# Side-chain replacements in a minibinder for ribosomal protein uL23

The target is bacterial uL23, a protein of the large ribosomal subunit. The site studied here combines a stretch of beta strand with neighbouring helix and loop residues, several of them aromatic.

Target sequence: MAQHLRTPQDVVEKFWFTERTNMLQEDEGRYAFKVDLRANKAQIKNAIESIFKVKVDNVRVMNVPGKIRRVRVRAGSTPHWKKAIVKLKPGYTIEF

Starting binder, 75 residues: PSRVERKIATTRYVLRQIRWARRNNFPIYIEPEGEPPGDYGDYAPDSPEYKRRLDREERRMRRRLRRLLRELAAQ

Predicted starting complex, target first:
Amino acid sequence: MAQHLRTPQDVVEKFWFTERTNMLQEDEGRYAFKVDLRANKAQIKNAIESIFKVKVDNVRVMNVPGKIRRVRVRAGSTPHWKKAIVKLKPGYTIEF
Amino acid sequence: PSRVERKIATTRYVLRQIRWARRNNFPIYIEPEGEPPGDYGDYAPDSPEYKRRLDREERRMRRRLRRLLRELAAQ
């Protein structure tokens, strides 16, 4: 199956909560997510708007390199993943 | 706000996020205390390991909140 990004949940994998990103949410309306490596900015925008019923102003994407992990007798790294920073239009927030 | 007050607010916010994630069965990543950024434990949202992880993080945040509130009261 070459394309499995059929639902918004296929695009948005995890909501990413750190101390730094929580400050951005409160101060700037910017939210961090782990997204599918194949997702482009338009797909991410549409997915977030659908899931959270908000309007997105812009999307930034970053590739985050994997980390070297301790794996017994052989070295390995975690997979690369894509991070999205999503800014909501004024007047929109994601409520918890 | 003071450094302690800011940490209290952040801790309460994380507790709300955990509760939200549980209610909505939505996958979240919460940065482990004292570890570098990254996702080292990928969990399915409906797995027993994910639910155990959320329970551990919630308990940890509640302990942290109580400690911070005591620190604030001691100032």

In the starting design, the binder's first helix lies against the target's Phe17 and Phe96, a loop reaches the target's Ile51 and Phe52, and a strand pairs with the target's backbone at Phe15 and Phe17. All structures and outcomes here are computed, and none is measured in an assay. Each variant is made from, and compared with, the best design so far, called the reference.

1. Next to the reference, the variant changing glutamine 17 to aspartate is predicted to bind far worse. In the binder's first helix, Gln17 rests against the target's Phe17 and Phe96 and hydrogen-bonds to its Asn22. The variant has no reliably modelled position on the target, but a negative charge beside two aromatic rings is a plausible cause.

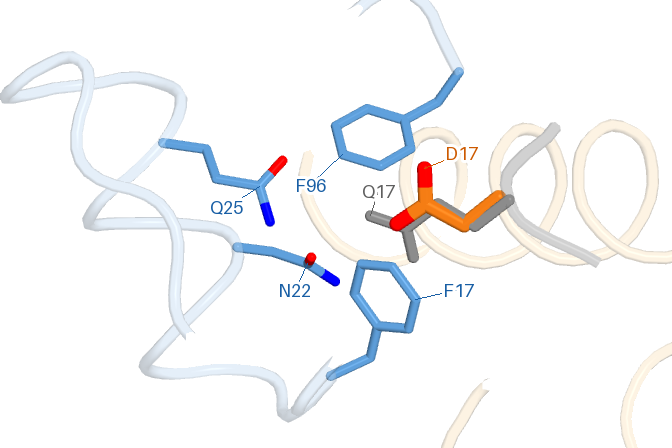
Glutamine 17 to aspartate, with the old side chain gray, the new one orange, and target residues Phe17, Asn22, Gln25 and Phe96 blue. Only one of the repeated predictions is pictured each time, with dashes for its possible hydrogen bonds; a bond that most other predictions lack is treated as absent in the text.

2. On this prediction, threonine 10 to isoleucine leaves binding about the same. Thr10, in the first helix, only grazes the target's Glu19 and Asn22, and isoleucine finds no lasting partner. Two contacts elsewhere drop out at no evident cost, including the salt bridge from binder Asp42 to target Lys34.

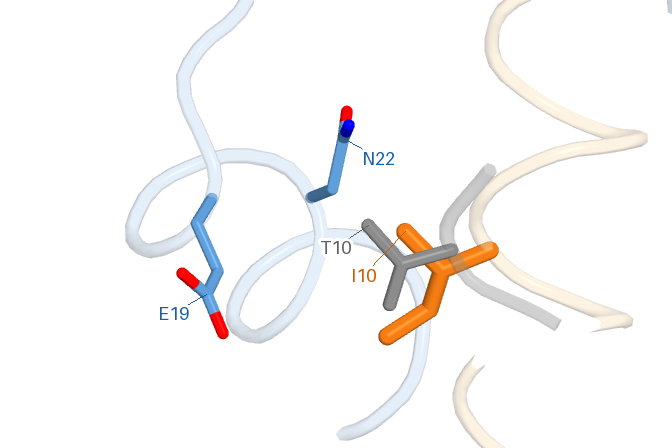
Threonine 10 to isoleucine, with target Glu19 and Asn22.

3. Changing isoleucine 30 to glutamine produces far looser predicted binding. Ile30 sits in the binder's strand and leans on the target's Phe17. With glutamine the complex cannot be modelled with confidence, perhaps because a polar amide makes a poor cover for that ring.

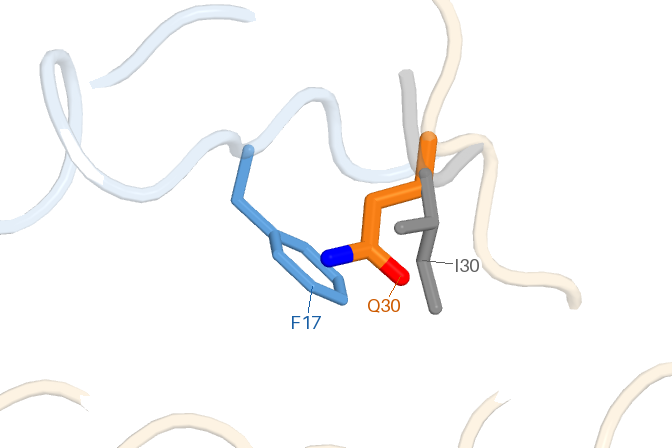
Isoleucine 30 to glutamine, with target Phe17.

4. For isoleucine 28 to tyrosine, the prediction is sharply reduced binding. Ile28 is another strand residue touching the target's Phe17. The variant's placement is too uncertain to read, though the larger ring may not fit the space isoleucine occupies.

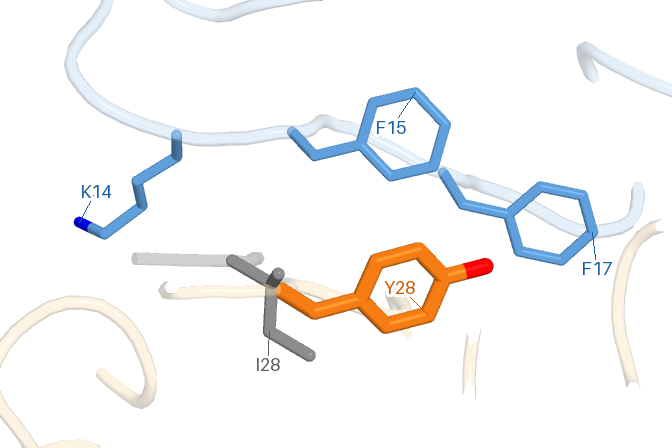
Isoleucine 28 to tyrosine, with target Lys14, Phe15 and Phe17.

5. Changing tyrosine 29 to asparagine is expected to make little difference to binding. Tyr29, in the strand, forms backbone hydrogen bonds with the target's Phe15 and Phe17 and lies against its Trp16. Asparagine still engages all three, which may explain the tolerance, although binder Glu31 loses its contacts with target Phe17 and Thr18.

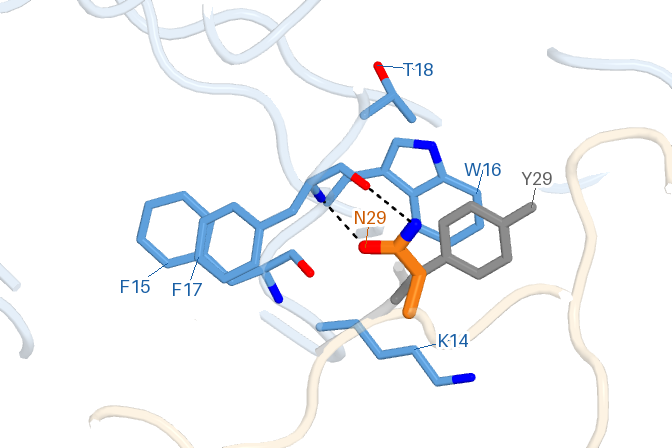
Tyrosine 29 to asparagine, with target Phe15, Trp16 and Phe17.

6. The prediction places glutamine 17 to methionine far above the reference. Methionine gives up the hydrogen bond to target Asn22, keeps Phe17 and Phe96, and adds Phe15. A flexible, nonpolar side chain probably suits this aromatic cluster better than glutamine or aspartate. Nearby, binder Thr10 and Tyr13 gain contact with target Phe17, and Thr10 takes up a hydrogen bond to Asn22, while a few contacts lapse, including that of binder Ile28 with Phe17. This variant becomes the reference.

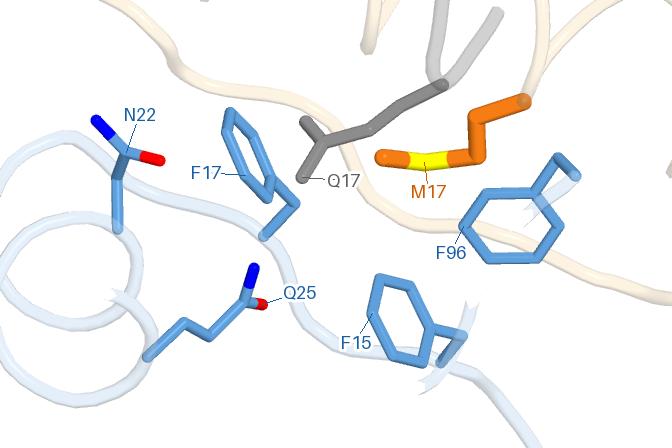
Glutamine 17 to methionine, with target Phe15, Phe17, Asn22 and Phe96.

7. Beside the new reference, the phenylalanine 26 to isoleucine variant is modelled as binding far worse. Phe26, in the loop before the binder's strand, touches the target's Ile51 and Phe52, whereas isoleucine reaches only Ile51. The smaller side chain seems unable to span this hydrophobic patch.

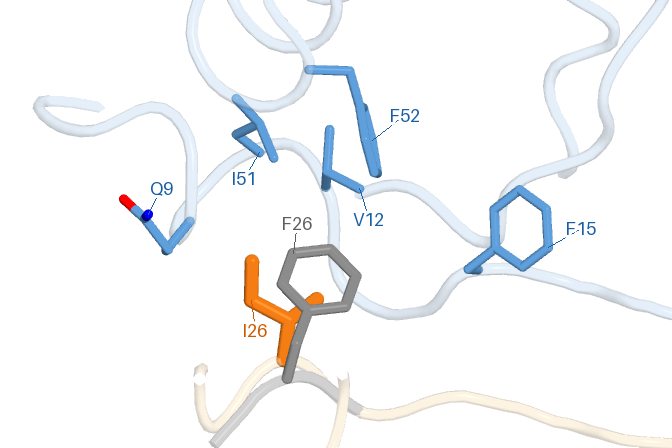
Phenylalanine 26 to isoleucine, with target Phe15, Ile51 and Phe52.

8. As computed, proline 27 to leucine makes binding stronger. This loop position keeps its contact with target Lys14 and its backbone hydrogen bond with target Phe15, and stops touching Glu13. The contacts do not explain the gain, though removing proline's ring might let the backbone settle more easily. Leu27 joins Met17 in the reference.

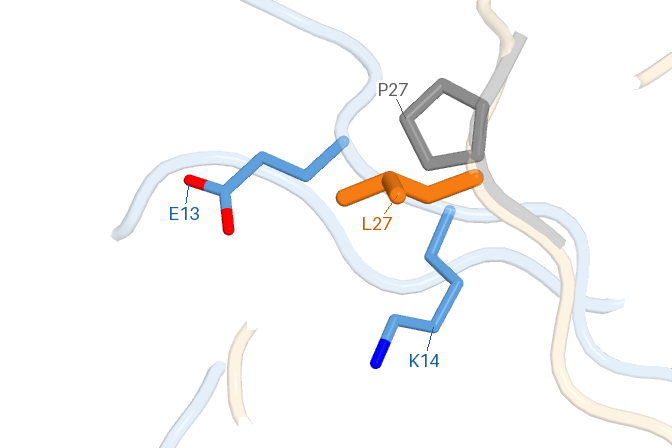
Proline 27 to leucine, with target Glu13 and Lys14.

9. Changing phenylalanine 26 to valine gives much looser binding in the prediction. In the current reference, the loop's ring touches the target's Gln9, Lys14, Phe15, Ile51 and Phe52. Valine holds none of them steadily, which suggests, as isoleucine does, that a short branched side chain lacks the reach.

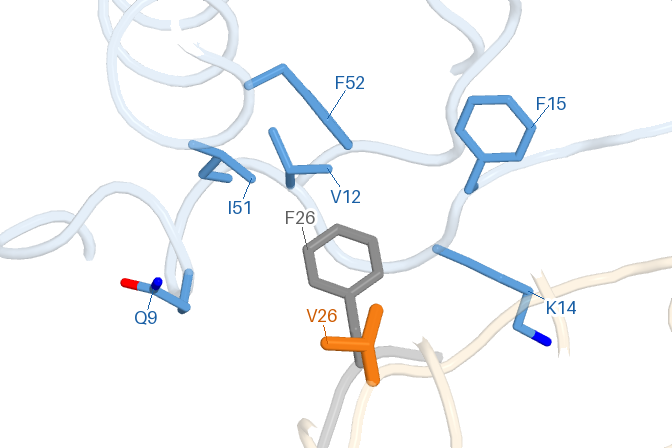
Phenylalanine 26 to valine, with target Gln9, Lys14, Phe15, Ile51 and Phe52.

10. For lysine 51 to arginine, the predicted call is essentially unchanged binding. This position is in the binder's second helix, and neither side chain stays in contact with the target. Exchanging one positive charge for another there presumably leaves the interface alone.

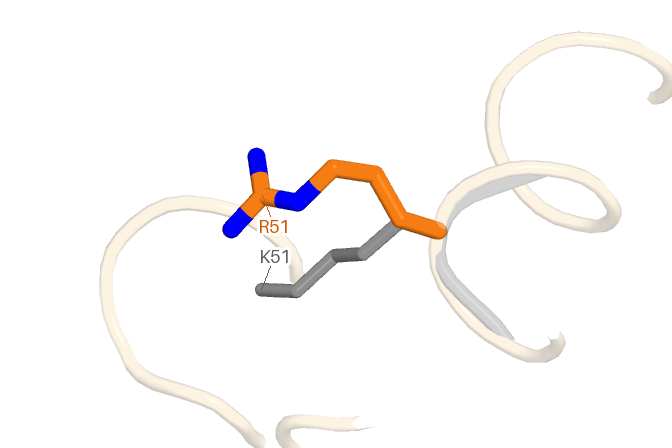
Lysine 51 to arginine in the binder, with no target residue near enough to draw.

11. Changing proline 32 to leucine is expected to make the design bind better. Just past the binder's strand, Pro32 only brushes the target's Phe17 and Glu19. Leucine settles against Phe17, and binder Glu33 gains contact with target Glu19, including a backbone hydrogen bond, despite their like charges. Extra nonpolar cover and a freer backbone may both contribute. Leu32 is carried forward in the reference.

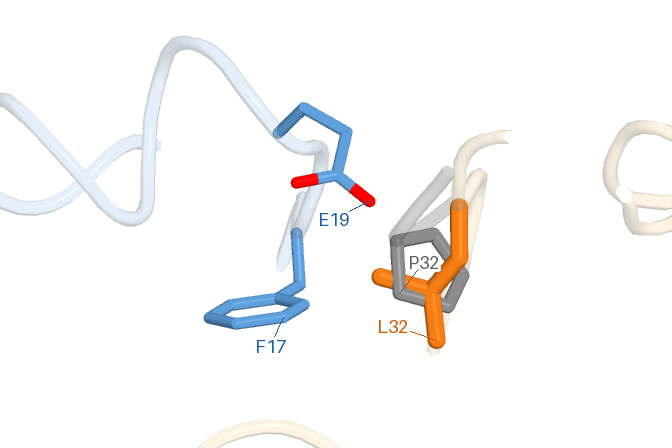
Proline 32 to leucine, with target Phe17 and Glu19.

12. The calculation puts tyrosine 29 to histidine about level with the reference. Both rings lie against the target's Lys14 and Trp16, and the backbone hydrogen bonds to its Phe15 and Phe17 persist. Together with the asparagine variant, this suggests that the strand position works mainly through its backbone.

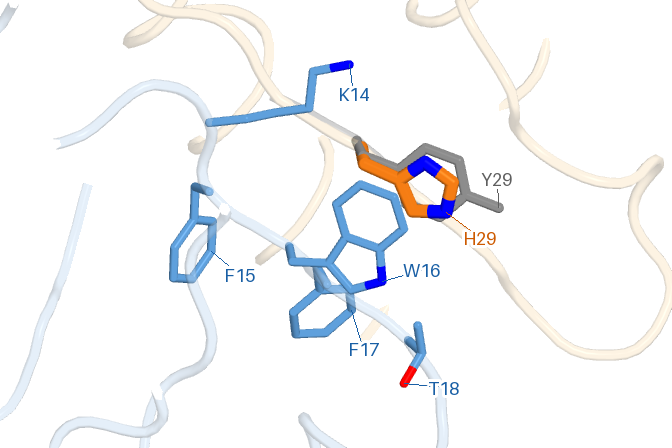
Tyrosine 29 to histidine, with target Lys14, Phe15, Trp16 and Phe17.

13. Against the reference, the tryptophan 20 to leucine variant is predicted to bind far worse. From the first helix, Trp20 bridges the target's Ile51, Phe52 and Phe96. Leucine keeps only Phe96, and the salt bridge from binder Arg16 to target Glu95 also goes. Binder Phe26 picks up target Val12, apparently too little to make up for the broad indole ring.

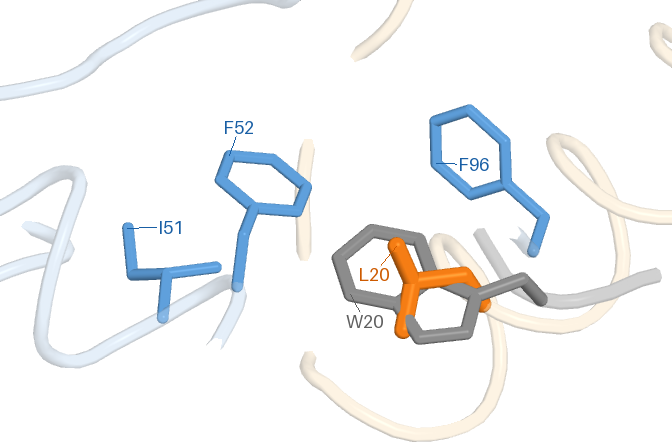
Tryptophan 20 to leucine, with target Ile51, Phe52 and Phe96.

14. On this prediction, glutamate 31 to aspartate makes binding much the same. Either residue in this strand position forms backbone hydrogen bonds with the target's Phe17 and Glu19 and touches its Thr18, which binder Tyr29 now also reaches. Side-chain length probably matters little while the backbone pairing holds.

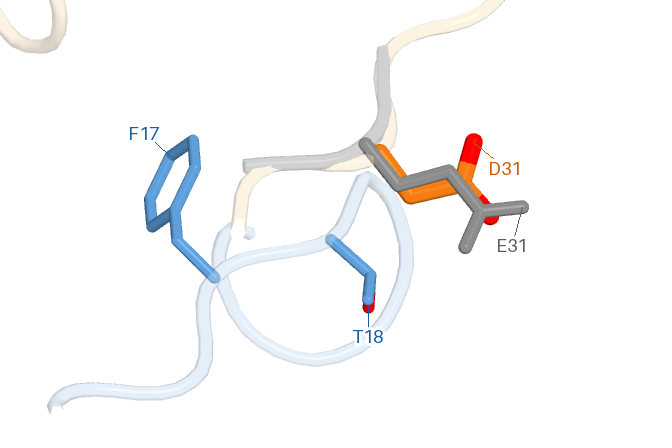
Glutamate 31 to aspartate, with target Phe17 and Thr18.

15. Threonine 10 to isoleucine, made this time in the current reference, produces roughly equivalent predicted binding. Thr10 now touches the target's Phe17 and hydrogen-bonds to its Asn22. Isoleucine lies against both without the hydrogen bond, so added nonpolar contact may offset the lost polar one.

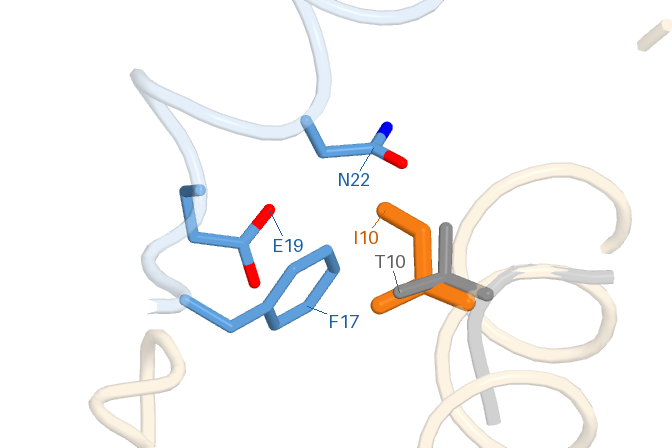
Threonine 10 to isoleucine, with target Phe17, Glu19 and Asn22.

16. For arginine 64 to leucine, the computed result is little change in binding. Arg64, in the binder's second helix, only skims the target's Glu19, and leucine makes no steady contact. The opposite charges seem to meet too loosely to matter.

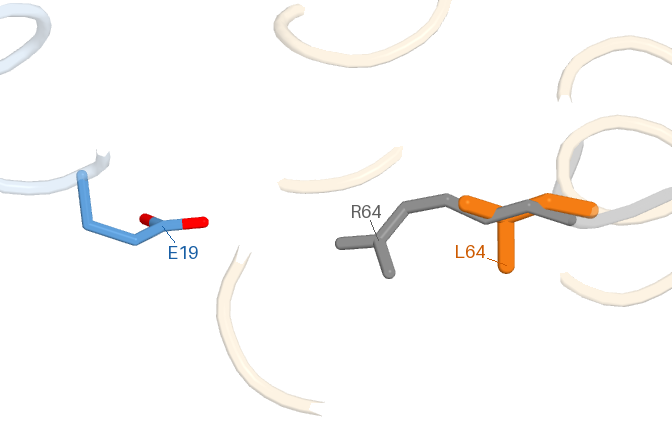
Arginine 64 to leucine, with target Glu19.

17. Changing tyrosine 13 to valine is expected to make the design bind worse. Tyr13, in the first helix, rests on the target's Phe17 and Phe96 and hydrogen-bonds to its Gln25 and the backbone of its Ile94. Valine keeps only Phe17, probably because it lacks both the length and the hydroxyl. Binder Thr10, Arg16 and Trp20 each lose an interaction too.

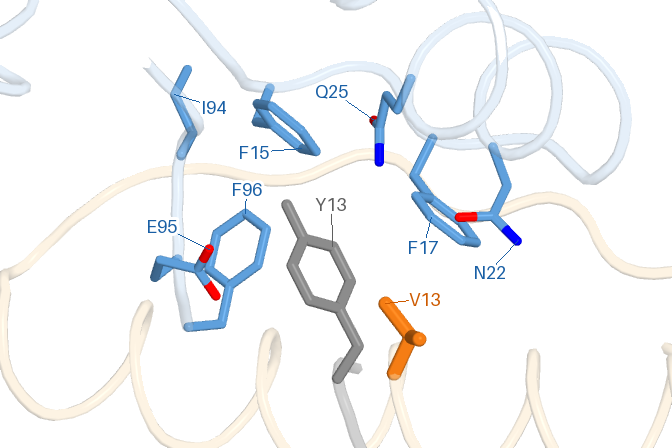
Tyrosine 13 to valine, with target Phe17, Gln25, Ile94 and Phe96.

The best design overall is variant 11, which carries glutamine 17 to methionine, proline 27 to leucine and proline 32 to leucine. It is predicted to bind far better than the start, and its interface is modelled with confidence.

Final binder: PSRVERKIATTRYVLRMIRWARRNNFLIYIELEGEPPGDYGDYAPDSPEYKRRLDREERRMRRRLRRLLRELAAQ

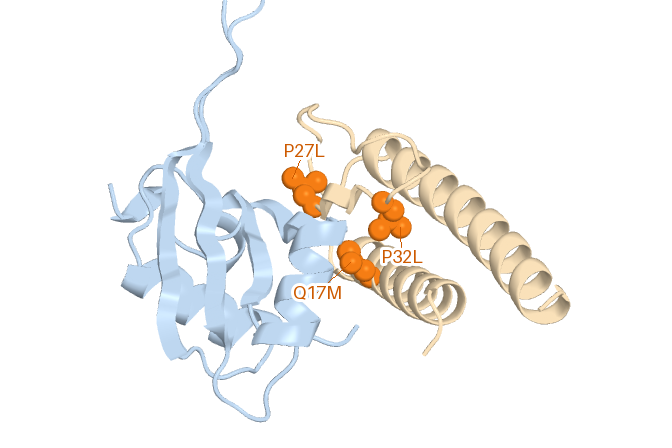
The final complex, with the target pale blue, the binder pale orange, and side chains that differ from the start as orange spheres.

The predictions favor a binder that covers the target's Phe15, Phe17, Ile51, Phe52 and Phe96 with large, mostly nonpolar side chains. On the binder, that means methionine at 17, broad aromatic rings at Trp20 and Phe26, and tyrosine at 13, which adds hydrogen bonds. Leucine does better than proline at 27 and 32, on either side of the strand.

They also favor keeping that strand paired with the target's backbone through binder positions 27, 29 and 31. The side chains tried at 29 and 31 make little difference, as do those at 10, 51 and 64. The replacements to avoid are smaller aliphatic residues at 13, 20 or 26 and, judging from the starting design, aspartate at 17, tyrosine at 28 and glutamine at 30.